# Fitting a nanobody to ribosomal protein uL29

A binder to this site must pair with charged and polar groups that water already serves well, while covering the few greasy side chains among them. It must also fit both a helical surface and an extended stretch of chain. The target is large ribosomal subunit protein uL29 from Leptonema, and the binder is a nanobody. Every structure and binding outcome here comes from computation, with nothing measured.

Target sequence: MATKVKMKDLSSADLQNQLESLRTELREARFQFGITRTITNPARVRKAKKDISRILTLLHERNRKGSN

Starting nanobody: QVQLVETGGGLVQAGGSLRLSCAASGRIPNPPIMAWFRQAPGTEREFVALITVSGKTYYADSVKGRFVISRDNDKNMAYLQMNSLKSEDTAIYYCGAVHYLSENFPPIERNFDYWGQGTQVTVSS

Numbering runs sequentially along each chain, without an antibody scheme. Swaps are always in the binder, and target residues are marked as such. Each mutant is built on the parent, the best design so far.

## CDR3 and the target's N-terminal stretch

E103Q neutralizes a glutamate that forms a salt bridge with target R54 and pairs its backbone with target M7. Against the parent, predicted binding is a tie. Q103 keeps the backbone pairing and hydrogen-bonds to the arginine, so the charge seems dispensable.

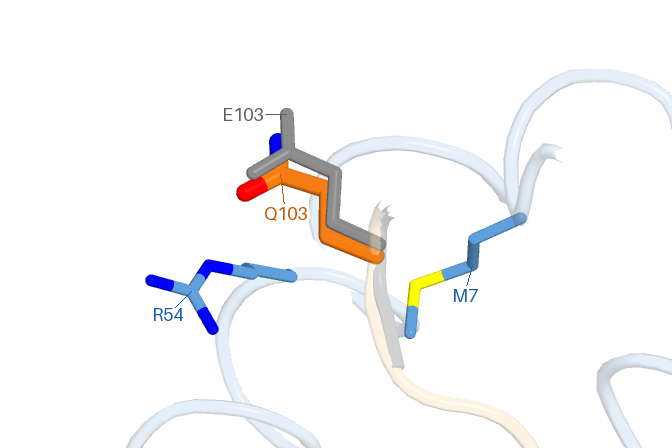
E103Q beside target M7 and R54, with the old side chain gray, the new one orange and target residues blue. In every panel, a dashed line is a polar contact in that particular model; the discussion ignores those that don't recur across predictions.

The next mutant combines E103D with Y100G, which removes a tyrosine lying against target Q18, L22 and E25. With both in place, modelled binding stays level. D103 keeps the salt bridge but loses the backbone pairing, G100 hardly reaches the target, and binder H99 settles against target S21. The tyrosine may contribute little, though the paired swaps could mask each other.

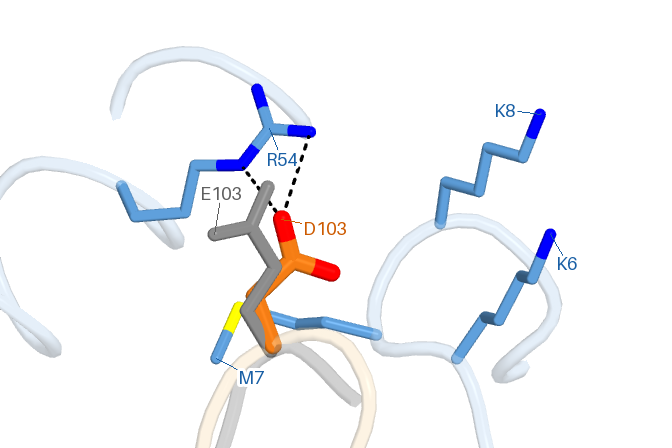
E103D with target K6, M7, K8 and R54.

F105L replaces a phenylalanine that rests on target V5 and shares a backbone hydrogen bond with it. This mutant is predicted to underperform the parent. Leucine only grazes target V5 and K47, and the backbone pairings at both 105 and 103 disappear. The ring probably helps hold CDR3 alongside the target's chain.

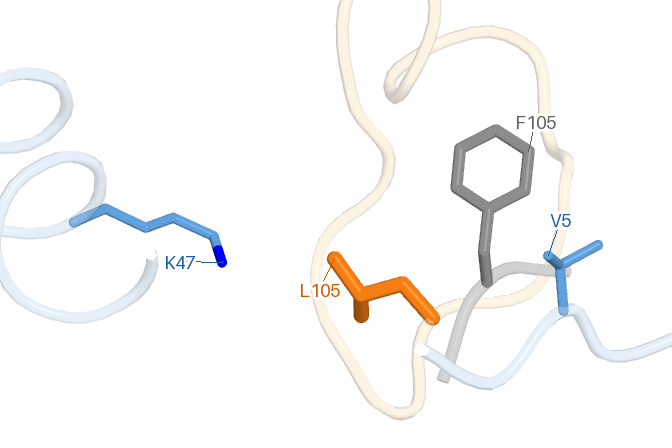
F105L with target V5 and K47.

L101P alters a leucine that covers target V5 and L10 and hydrogen-bonds through its backbone to target Q18. The predicted advantage goes to the parent, by a wide margin. No reliable bound arrangement emerges. Proline restricts the backbone and lacks leucine's reach, either of which could unseat the loop.

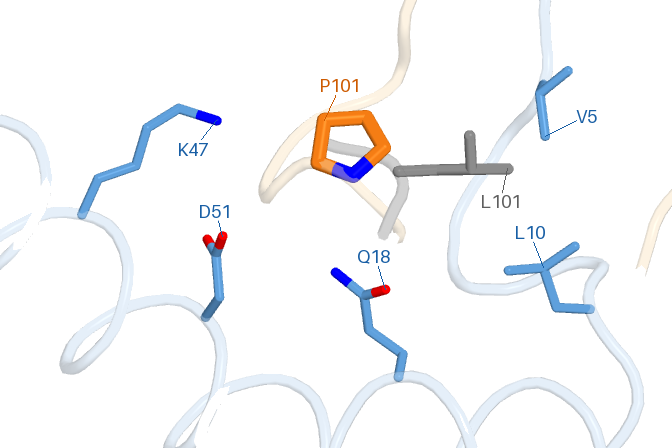
L101P with target V5, L10, Q18, K47 and D51.

## CDR2 at target D14

T52H changes a threonine that sits against target D14 and hydrogen-bonds to it. With histidine in place, computed binding falls sharply. The mutant has no convincing placement on the target, so the cause is uncertain, though histidine may be unable to reproduce threonine's close fit.

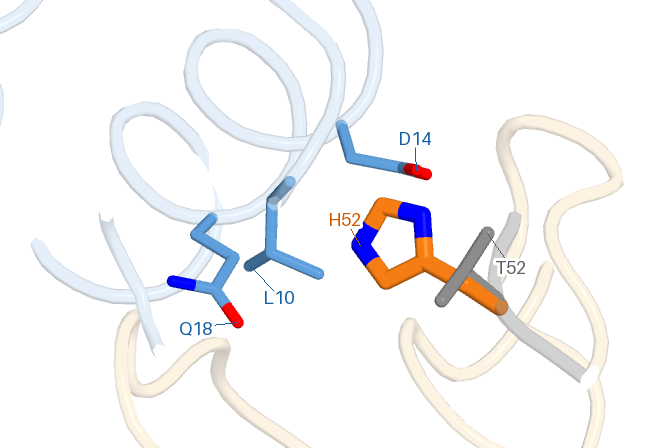
T52H overlaid on the parent's pose, with target L10, D14 and Q18.

T52Y puts tyrosine at that same contact with target D14. It is predicted to match the parent. The hydrogen bond goes, as does the one from binder V53, but the ring lies against target L10 and D14, and binder Y100 gains a hydrogen bond to target D51. New contacts plausibly offset the losses, and bulk alone cannot explain the histidine result.

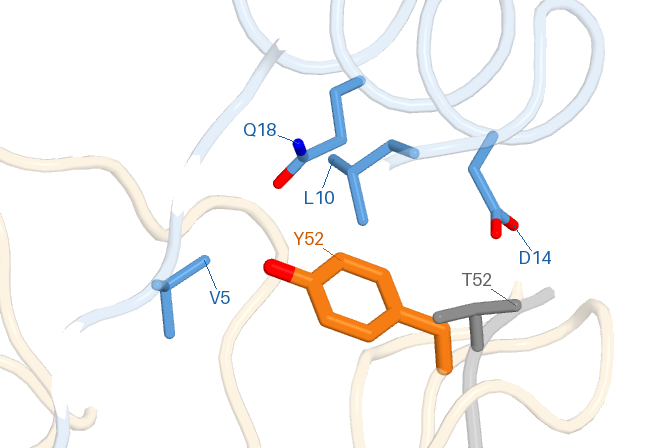
T52Y with target V5, L10, D14 and Q18.

## The helical face and its edges

Y100N puts a small amide where tyrosine leans on target Q18, L22 and E25. The predicted advantage goes to the mutant, which becomes the parent. N100 hydrogen-bonds to target Q18 and D51 while still touching target L22. An amide can both donate and accept hydrogen bonds, which may suit this polar patch, although binder R27 loses its salt bridge to target E28.

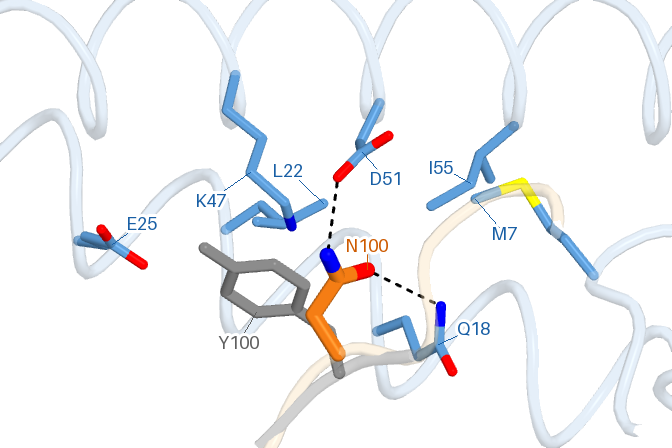
Y100N with target M7, Q18, L22, E25, K47, D51 and I55.

S102T changes a serine that brushes target M7, K47 and D51, while D113L removes a salt bridge to target R44. With this pair in place, predicted binding falls. Neither new side chain makes much contact, and binder N100 loses its bond to target Q18. The missing charge pair is a plausible cause, but the two effects cannot be separated.

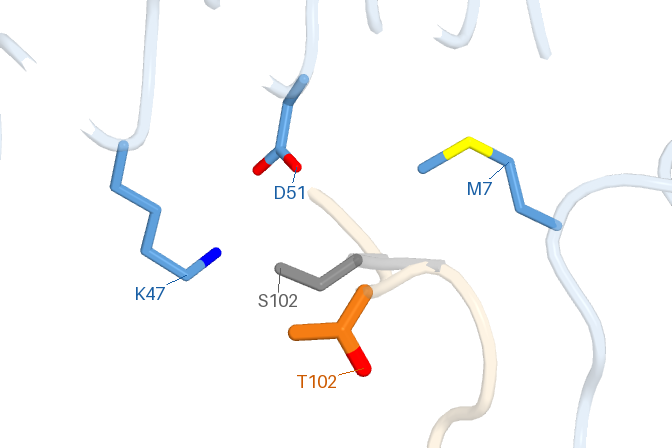
S102T with target M7, K47 and D51.

K56I replaces a CDR2 lysine that hydrogen-bonds to the backbone of target D9. It is predicted to outperform the parent and is carried forward. I56 nestles against target L10 and S11, binder R27 regains its salt bridge, and binder N30 bonds to target N17. Covering a leucine is probably worth more than an exposed hydrogen bond.

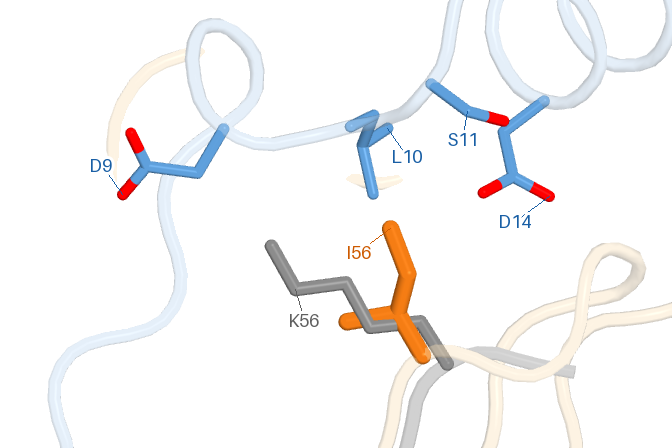
K56I with target D9, L10, S11 and D14.

N30V changes a CDR1 asparagine that bonds to target N17 and touches target E20. It comes with N100Y, replacing the amide bonded to target Q18 and D51. The computed advantage lies with the parent. Both new side chains touch the target, but neither retains those hydrogen bonds, a loss that may matter at either position.

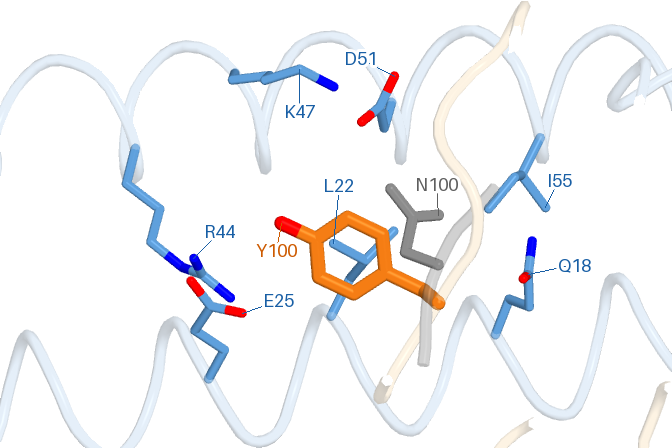
N100Y with target Q18, L22, E25, R44, K47, D51 and I55.

N100Y again replaces that amide, now alongside P106R, at a proline with no lasting target contact. With both in place, predicted binding stays level. Y100 lies against target Q18, L22 and D51, and R106 approaches the like charge of target K4. Added contacts from binder E103 and N104 may compensate, so asparagine's edge appears to depend on context.

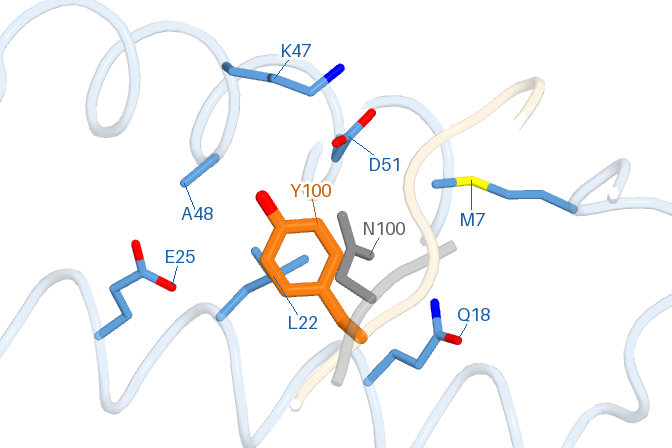
N100Y with target M7, Q18, L22, E25, K47, A48 and D51.

## Around the rim of the site

T52D changes the threonine bonded to target D14, and D113N neutralizes the partner of target R44. This set is predicted to underperform the parent badly. No dependable complex is found. Placing one carboxylate beside another while removing a salt bridge could explain this, but neither swap is isolated.

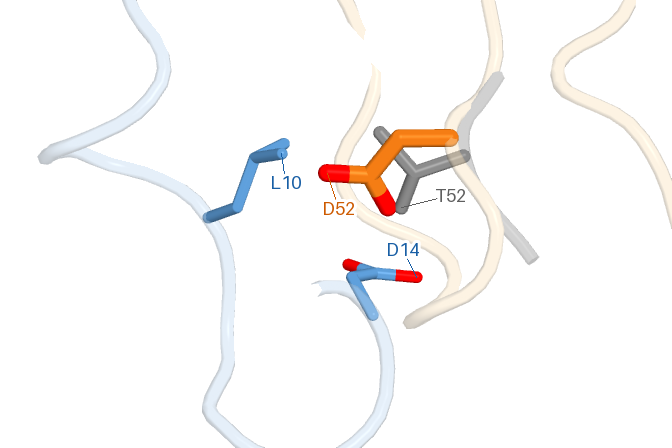
T52D overlaid on the parent's pose, with target L10 and D14.

P106R now appears alone, at the proline that stays mostly clear of the target. Against the parent, the prediction is a tie. R106 sits near target K4, and binder N100 loses both hydrogen bonds without an evident penalty. The contacts do not explain this, and they caution against crediting those bonds too heavily.

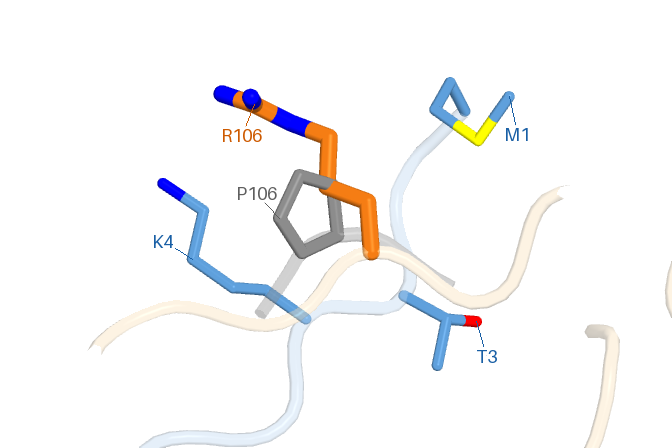
P106R with target M1, T3 and K4.

N30V again replaces the asparagine at target N17 and E20, this time with I33P, at an isoleucine that just skims target Q18. With these in place, predicted binding rises, and both join the parent. V30 spreads across target N17, E20 and S21, while P33 remains peripheral. Binder P29 and L50 gain contacts with target T24 and V5, respectively. Valine may fit the helix while proline stiffens CDR1, but the credit belongs to the pair.

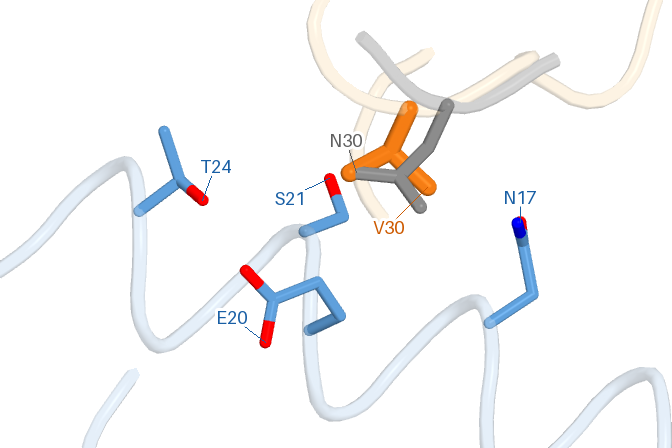
N30V with target N17, E20, S21 and T24.

P106R is tried on this parent, whose proline lightly touches target T3 and K4. It is expected to match the parent. Arginine again lies near the target lysine, and contacts gained by binder L101 and E103 accompany losses at P29, L50 and H99. Water may screen the like charges at this edge.

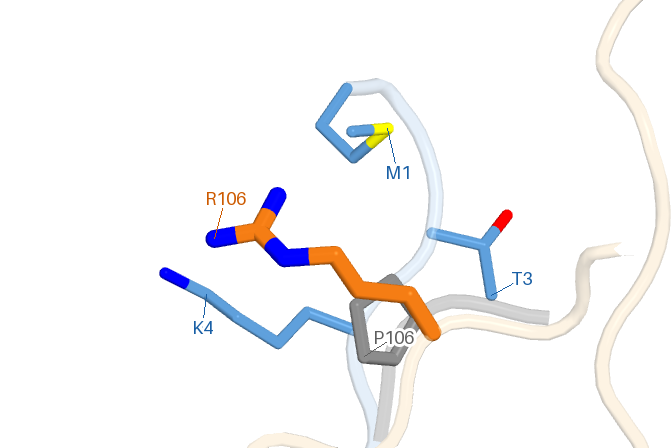
P106R with target M1, T3 and K4.

## The patch around target V5 and L10

L101V shortens the leucine resting on target L10, while N104T changes an asparagine in faint contact with target V5 and K6. The predicted advantage is heavily the parent's. V101 still touches target V5 and L10 and bonds through its backbone to target Q18, while T104 contributes little. Binder L50, H99 and S102 lose contacts. Two side chains branched near the backbone may distort CDR3, though neither can be blamed alone.

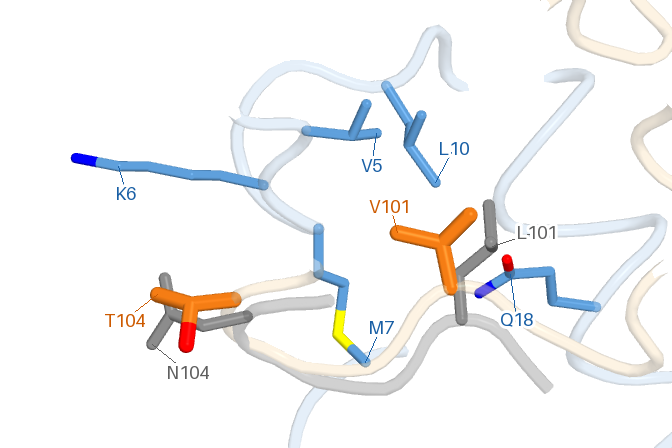
L101V and N104T with target V5, K6, M7, L10 and Q18.

F105D puts a carboxylate in place of the ring on target V5. With it in place, modelled binding falls steeply. D105 turns to target T3 and K4, hydrogen-bonding to the former, and the backbone pairing with target V5 shifts to binder N104. As with leucine, losing the ring seems to unsettle the loop's alignment.

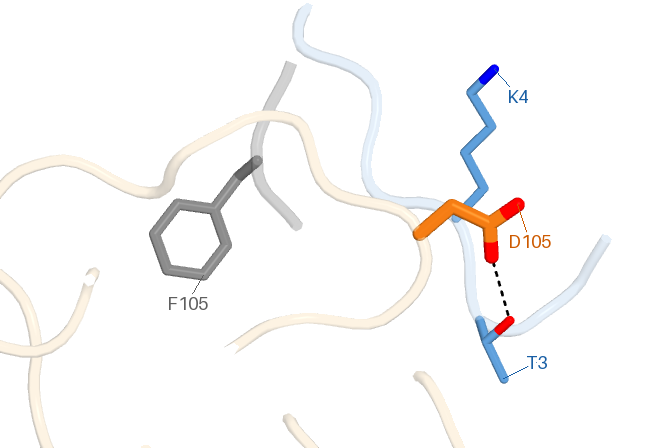
F105D with target T3 and K4, the parent overlaid on the mutant's pose.

T52K offers a positive charge where threonine bonds to target D14. It is predicted to underperform the parent by far. No credible docking results, despite the opposite charges. Lysine may reproduce neither threonine's short hydrogen bond nor tyrosine's broad contact.

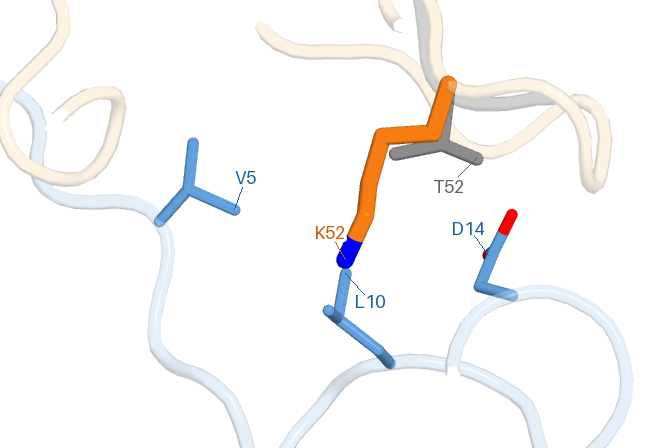
T52K overlaid on the parent's pose, with target V5, L10 and D14.

## The whole interface

The best design carries N30V, I33P, K56I and Y100N. It is predicted to bind far better than the start, with moderate confidence in the modelled interface.

Final nanobody: QVQLVETGGGLVQAGGSLRLSCAASGRIPVPPPMAWFRQAPGTEREFVALITVSGITYYADSVKGRFVISRDNDKNMAYLQMNSLKSEDTAIYYCGAVHNLSENFPPIERNFDYWGQGTQVTVSS

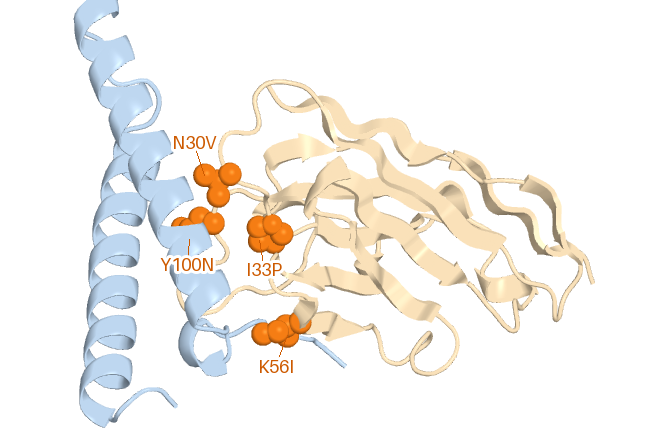
The final complex, with the target pale blue, the binder pale orange and side chains that differ from the start as orange spheres.

The predictions favor nonpolar cover for target V5 and L10, supplied by phenylalanine at binder 105, leucine at 101 and isoleucine at 56, with CDR3 paired to the target's backbone. Target D14 suits the hydroxyls of binder T52 and S54, although tyrosine is tolerated at 52. Asparagine at binder 100 is modestly favored near target Q18 and D51, and valine at 30 is favored together with proline at 33.

Binder 103 accepts an acid or an amide, and 106 tolerates arginine. Aspartate at 113 is worth keeping opposite target R44, though it was never changed alone. The predictions argue against histidine, lysine and probably aspartate at 52, proline at 101, the L101V and N104T pair, and giving up the aromatic ring at 105.